# Side-chain swaps in a minibinder against a bacterial ABM domain-containing protein

Target, a bacterial ABM domain-containing protein: MAQEPLATKGNFLHIYDFRIKPGTEAEFIRLFEEFDYSDGNPMHKSWAQVKDGVLCRDTEDPLRFFLIAEWSDIKEHAAIRKILAEEIKPEFIKFIEGGKFIPKYVEVVSSTPEEILNKAAGE

Starting binder: EDEEDEEDEEDEEDEEDLEFLEALVDVAERALDGDITERRLEYIELIFPLLIRYVARKMETKNPEIIERFIEILARYEELYLAIKRKFEEQNQ

Predicted structure:
């Protein structure tokens, strides 16, 4: 079975890198999922969200998390993010140390083409 | 001259806020050029009320000239919102 590329060259990733308050790990994840899966989350409906994100935990620091997603337009993400932070105020943010939930944006400059991955898998 | 330092900081914050709102307008303009799916209509219907609240809150502390710029952007977004709804209805006849 051929692998799917993580992201497409020319698109962007947002990368949140943050730490949460000790002792709140399970509650943070639960509240994050509660908001992320809710109908009130506009991120999943945006024209610019190419691939929905994953919430990752650092394998060496159990309080450090990364949230990574693929977008074709990061100005759109920045605008939605600001509205969510200021008008909706998702509850999971209260557990983030320093209160800062703002991503770094990066451009995908290389990604293995699907045909190369299909060939490698014998497809 | 005493107010120049404070005005410079407020001007930068206001410009950041306005660039932020312009990004939402840009997305709506680009969406109008393509097919409007039900998912995209739901997005606009979710964002528009929040945008109204955001603008209303920001204007509480702005001078009249800045308020006029915020209102202009909100009016532009509303025009796009209505145009997107009309296009969706036309596509789904």
């Amino acid at each position: 079975m051929a692998q799917e590329p993580l992201a497409t060259k020319g698109n962007f990733l947002h990368i949140y890198d943050f730490r949460i308050k000790p002792g709140t790990e399970a509650e943070f994840i639960r509240l994050f999922e509660e908001f992320d899966y809710s109908d009130g989350n506009p991120m999943h409906k945006s024209w610019a969200q190419v691939k929905d994100g994953v919430l990752c935990r650092d394998t060496e620091d159990p309080l450090r998390f990364f949230l990574i997603a693929e977008w074709s337009d990061i100005k759109e993400h920045a605008a939605i993010r600001k509205i969510l932070a200021e008008e909706i105020k998702p509850e999971f943010i209260k557990f983030i140390e320093g209160g800062k939930f703002i991503p770094k944006y990066v451009e995908v400059v290389s990604s293995t083409p699907e045909e190369i991955l299909n060939k490698a898998a014998g497809e | 001259e005493d107010e120049e330092d404070e005005e410079d900081e407020e001007d930068e914050e206001d410009e950041e806020d306005l660039e932020f709102l312009e990004a939402l307008v840009d997305v709506a303009e680009r969406a109008l050029d393509g097919d409007i799916t039900e998912r995209r209509l739901e997005y606009i219907e979710l964002i528009f009320p929040l945008l109204i609240r955001y603008v209303a809150r920001k204007m509480e502390t702005k001078n009249p000239e800045i308020i006029e710029r915020f209102i202009e952007i909100l009016a532009r977004y509303e025009e796009l919102y209505l145009a997107i709804k009309r296009k969706f209805e036309e596509q789904n006849q």

All structures and changes in binding described here were computed, not measured.

## 1. Y43Q

Due to Y43Q, the predicted interaction was undermined relative to the starting design. The binder's Tyr43, on helix 2, had packed against target Pro42, Lys45, Ser46, Trp47 and Ile80 and hydrogen-bonded to Glu76. Glutamine kept that bond but lost Pro42, Trp47 and Ile80, suggesting that the ring's nonpolar surface mattered.

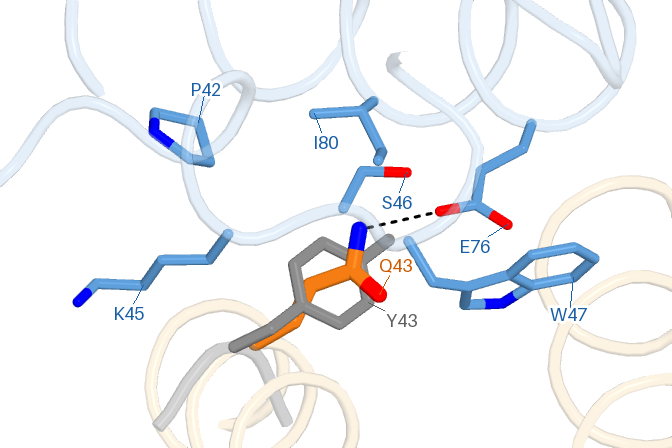
Y43Q is shown with target Pro42, Trp47, Glu76 and Ile80, with the old side chain gray, the new one orange and target residues blue. Dashes in these pictures mark polar contacts in a single prediction; the text follows the consensus of the predictions, so the two can differ.

## 2. Y43D

Next to the current lead, still the starting design, the Y43D variant was predicted to bind worse. The short aspartate packed only on target Ser46 and put a negative charge near Glu76, probably turning a hydrogen bond into a repulsion.

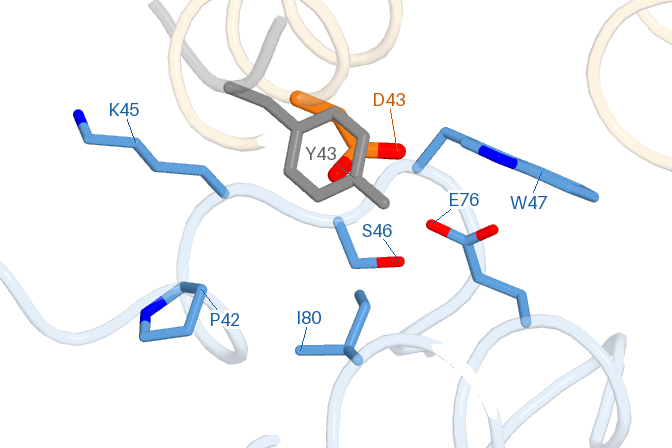
Y43D is shown with target Ser46, Trp47 and Glu76.

## 3. Y43F and R57Q

With Y43F and R57Q in place, predicted binding was far weaker than for the current lead. The complex could not be modelled with confidence. Phenylalanine lacked the hydroxyl for bonding to target Glu76, and glutamine lacked the charge that had paired binder Arg57 with target Glu86 and Glu87. Either loss could have contributed.

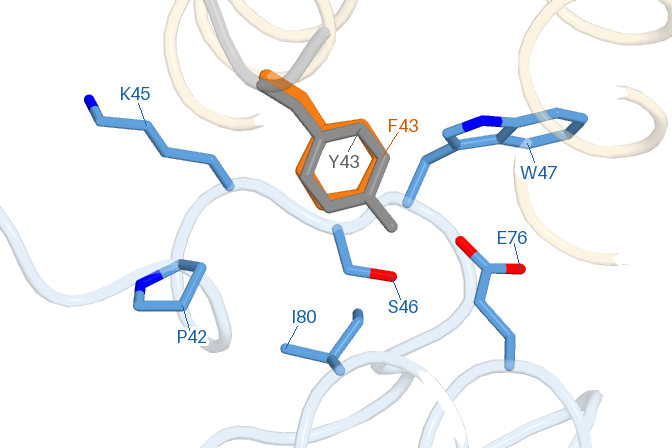
Y43F is shown with target Pro42, Trp47, Glu76 and Ile80.

## 4. A31I and L51V

Together, A31I and L51V undermined the modelled interaction. On binder helix 1, Ile31 touched target Trp47 as alanine had, but binder Tyr43 lost its contact with that ring, perhaps through crowding. On helix 2, Val51 gave up leucine's faint contact with target Ile83. The effects of the swaps could not be separated.

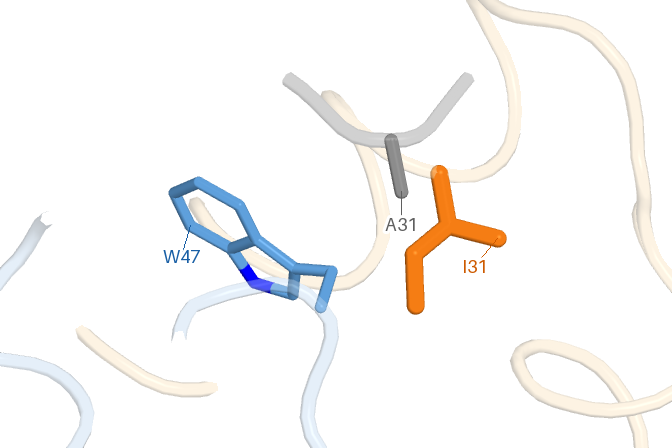
A31I is shown with target Trp47.

## 5. R57I

Next to the current lead, the R57I variant was expected to bind worse. No reliable binding arrangement emerged. Isoleucine, short and uncharged, could not reproduce arginine's salt bridges to target Glu86 and Glu87, so this acidic patch probably favored a long, positive partner.

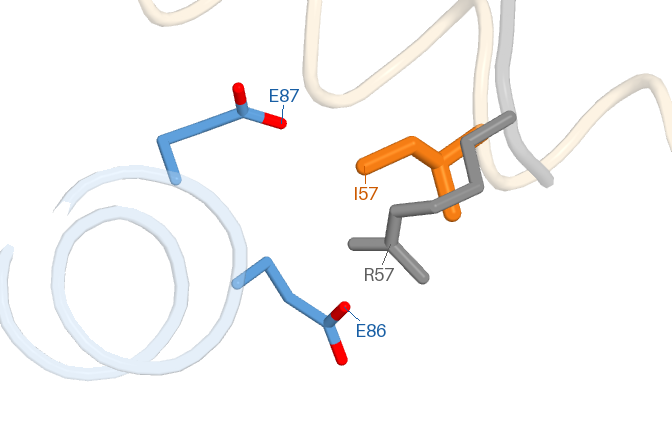
R57I is shown with target Glu86 and Glu87.

## 6. F20A and L21I

With F20A and L21I in place, predicted binding was stronger, and this variant became the current lead. On binder helix 1, Ala20 kept phenylalanine's contacts with target Ala79 and Lys82 but lost Ala78, while position 21 had no steady contact before or after. Binder Asp17 gained packing on Lys82, and binder Arg30 a salt bridge to target Glu76. Removing the ring may have let the helix settle better, though neither swap was tested alone.

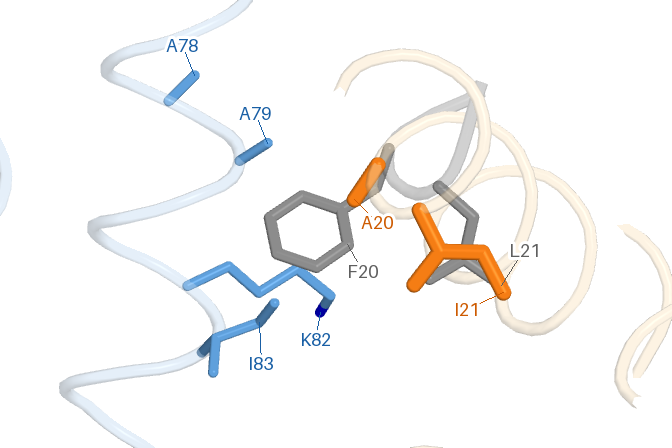
F20A and L21I are shown with target Ala78, Ala79, Lys82 and Ile83.

## 7. Y43N and R53N

Due to Y43N and R53N, the computed interaction was weakened. Binder Asn43 hydrogen-bonded to the backbone of target Lys45 but lost Pro42, Trp47, Glu76 and Ile80. Binder Asn53, on helix 2, only grazed target Glu87, where arginine had packed. Both shorter side chains covered less of the target, a plausible cause.

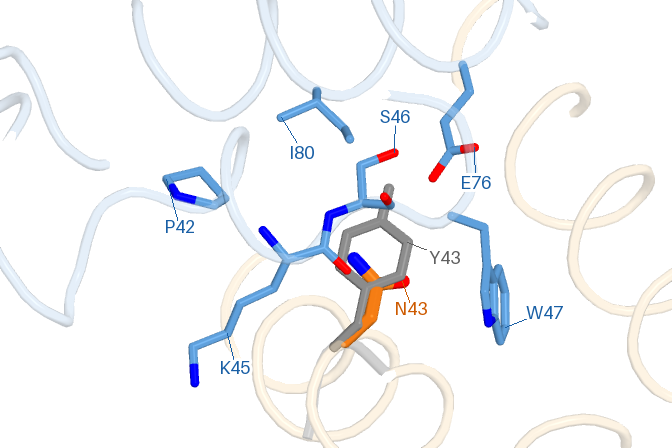
Y43N is shown with target Lys45, Ser46, Trp47 and Glu76.

## 8. E42L and R53Y

Compared with the current lead, the variant carrying E42L and R53Y was predicted to bind worse. Leucine at binder position 42 replaced a salt bridge to target Lys45 with simple packing. Binder Tyr53 lay against target Glu86 as well as Glu87, but binder Arg57 lost its bridge to Glu87. Added packing apparently did not repay the lost charge pairs.

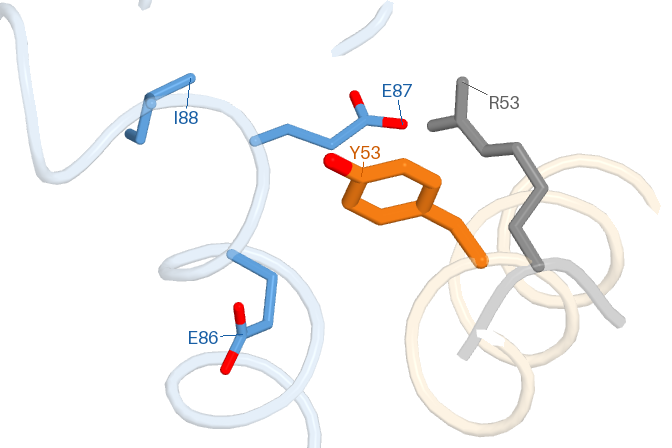
R53Y is shown with target Glu86, Glu87 and Ile88.

## 9. V27K and R30S

With V27K and R30S in place, modelled binding was stronger, and both were carried into the current lead. On binder helix 1, Lys27 kept valine's packing on target Trp47 and Glu76 and added a salt bridge to Asp73. Binder Ser30 gave up arginine's bridges to Asp73 and Glu76 and only brushed Trp47. Binder Leu50 also reached target Leu84. These contacts did not clearly explain the gain or assign it to either swap.

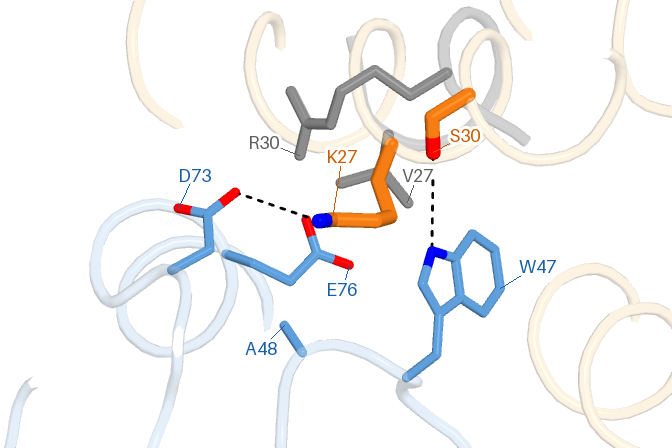
V27K and R30S are shown with target Trp47, Asp73 and Glu76.

## 10. D17Y

Due to D17Y, the predicted interaction was severely undermined. The binder's Asp17, on helix 1, had packed on target Lys82 and formed a salt bridge with it. With a bulky, neutral tyrosine there, no dependable complex was obtained. Lost charge, added bulk or both may have been responsible.

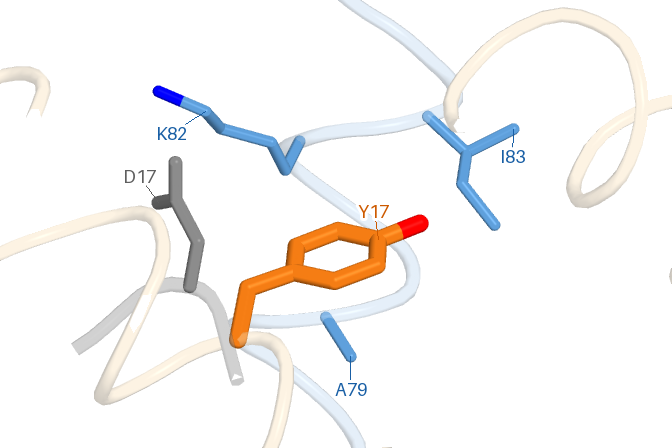
D17Y is shown with target Ala79, Lys82 and Ile83.

## 11. A23D

Next to the current lead, the A23D variant was predicted to bind far worse. The binder's Ala23, on helix 1, had rested against target Lys75. Aspartate hardly touched that lysine and formed no salt bridge. Its poor fit in helices, or the negative charge of target Glu76, may have contributed, but the contacts did not account for so large a drop.

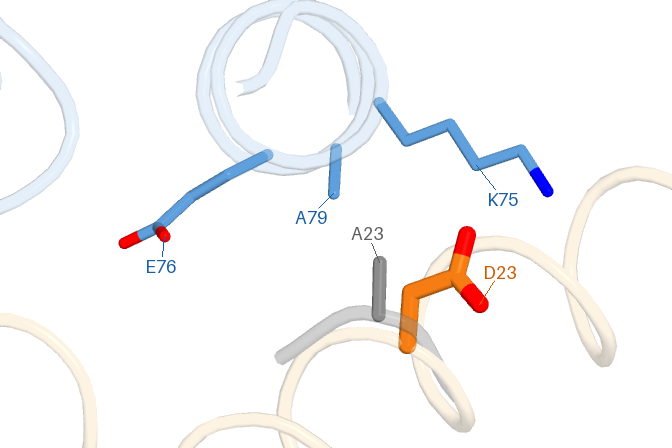
A23D is shown with target Lys75, Glu76 and Ala79.

## 12. D17Y and A31L

With D17Y and A31L in place, expected binding was far weaker than for the current lead. Tyrosine again removed the charge facing target Lys82, leucine added bulk beside target Trp47, and the model gave no trustworthy placement. D17Y alone had already been very costly, so little could be learned about A31L.

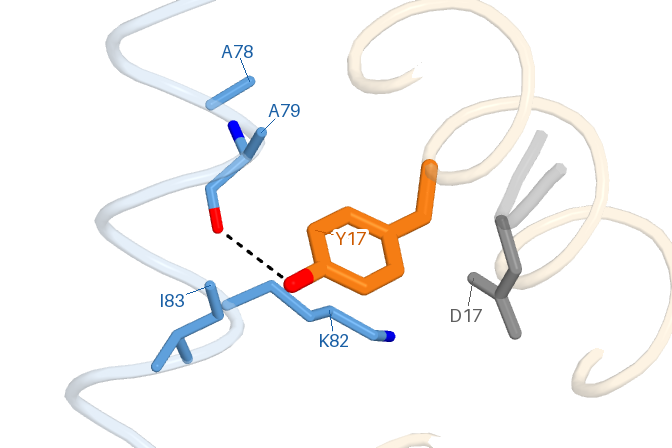
D17Y is shown with target Ala78, Ala79, Lys82 and Ile83.

## 13. L24Y and R39N

Due to L24Y and R39N, the modelled interaction was undermined. On binder helix 1, Tyr24 kept leucine's contact with target Ala79 but traded Ile83 for Glu76 and Ile80. At binder position 39, arginine had hydrogen-bonded to the backbone of target His44, Lys45 and Ser46, whereas asparagine made no lasting contact. Losing that reach was a plausible cause, though the tyrosine could have shared the blame.

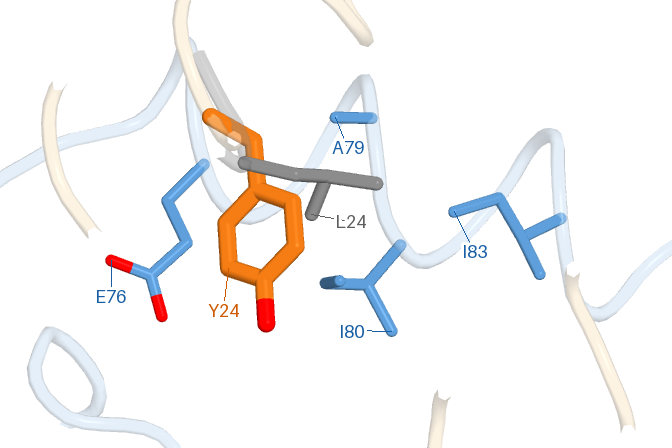
L24Y is shown with target Glu76, Ala79, Ile80 and Ile83.

## 14. A31K

Against the current lead, the A31K variant was predicted to bind worse. Lysine still packed on target Trp47, but along binder helix 1, Ala23, Leu24 and Lys27 lost target Lys75, Ile83 and Glu76, respectively. Although other contacts formed, the longer side chain may have nudged the helix out of place.

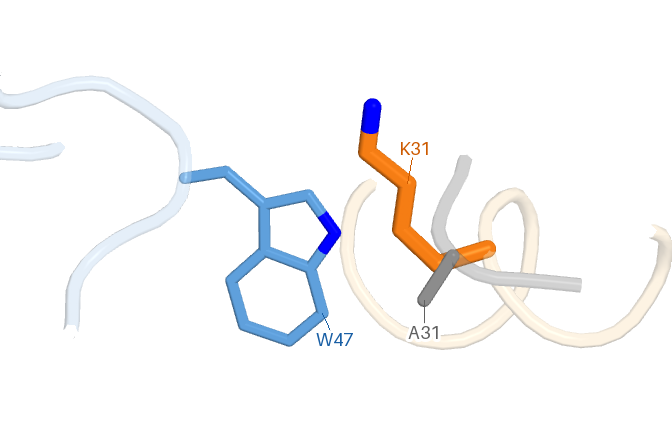
A31K is shown with target Trp47.

## 15. K27G

With K27G in place, predicted binding was stronger, making this variant the current lead. Glycine gave up lysine's salt bridge to target Asp73 and only skimmed Trp47 and Glu76. However, binder Ala28 and Ile44 now packed on Trp47, and binder Leu46 on target Lys45. The freed space may have allowed a closer fit, outweighing the lost bridge and glycine's usual cost to a helix.

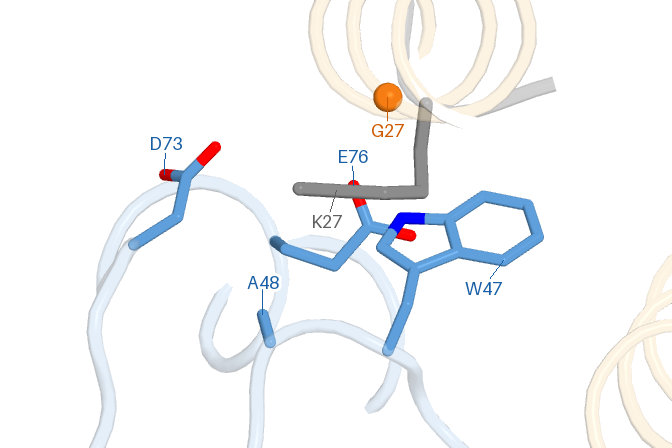
K27G is shown with target Trp47, Asp73 and Glu76.

## 16. D17E

The D17E swap left the predicted interaction essentially undisturbed, and the current lead kept Asp17. Glutamate still packed on target Lys82, but lost the salt bridge and came near the like-charged target Glu86. That particular bridge therefore seemed dispensable while the side chain stayed acidic and moderate in size.

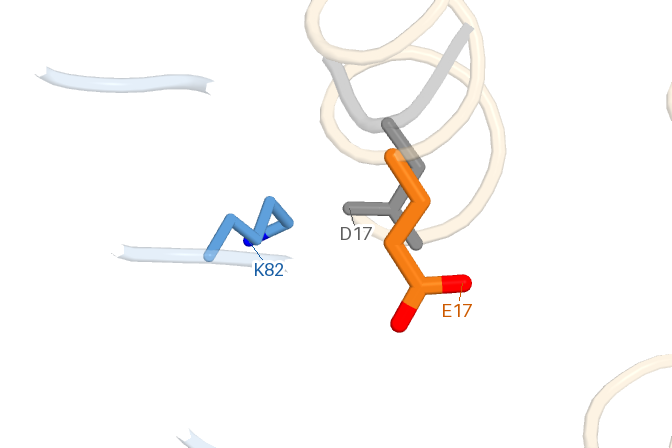
D17E is shown with target Lys82.

## 17. R40P

Next to the current lead, the R40P variant was expected to bind worse. Proline at binder position 40 packed on target Trp47 as arginine had, so the contacts offered little explanation. Its rigid backbone may have strained helix 2.

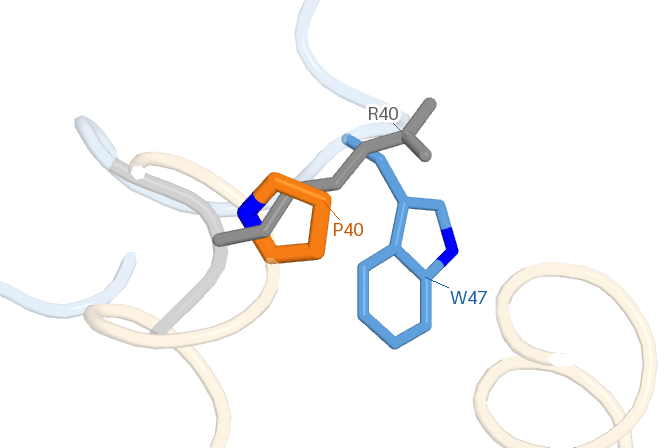
R40P is shown with target Trp47.

## What the predictions favored

The best design came from variant 15 and was predicted to bind far better than the start, with a confidently modelled interface. It carried F20A, L21I, V27G (by way of lysine) and R30S.

Final binder: EDEEDEEDEEDEEDEEDLEAIEALVDGAESALDGDITERRLEYIELIFPLLIRYVARKMETKNPEIIERFIEILARYEELYLAIKRKFEEQNQ

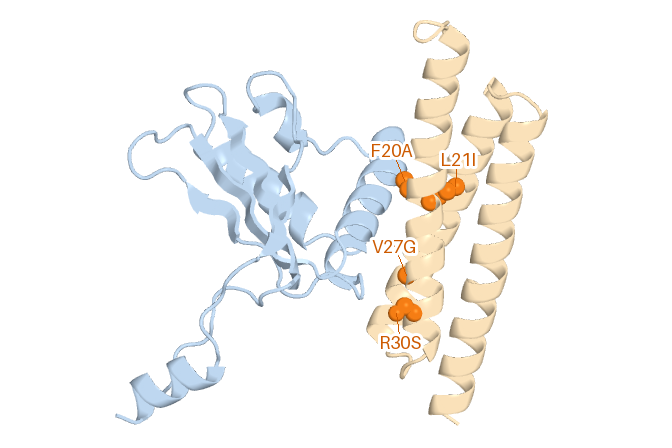
The final complex is shown with the target pale blue, the binder pale orange and side chains that differ from the start as orange spheres.

On binder helix 2, the predictions favored Tyr43, with its ring against target Pro42, Trp47 and Ile80 and its hydroxyl available to Glu76. Binder Leu46, Ile47 and Leu50, never varied, extended the nonpolar contact across target Pro42, Ile80, Ile83 and Leu84. Long, positive Arg57 suited target Glu86 and Glu87. Paired swaps gave weaker support for keeping binder Arg53 beside target Glu87, binder Glu42 opposite target Lys45, and binder Arg39 on the backbone around target His44.

On binder helix 1, they favored an acidic residue at 17, facing target Lys82, and small residues at 23, 27 and 31, beside target Lys75 and Trp47. Small residues at 20 and 30 also fared well, though only in pairs of swaps. The changes to avoid were smaller polar residues at 43, tyrosine at 17, aspartate at 23, bulk at 31, proline at 40 and loss of the charge at 57.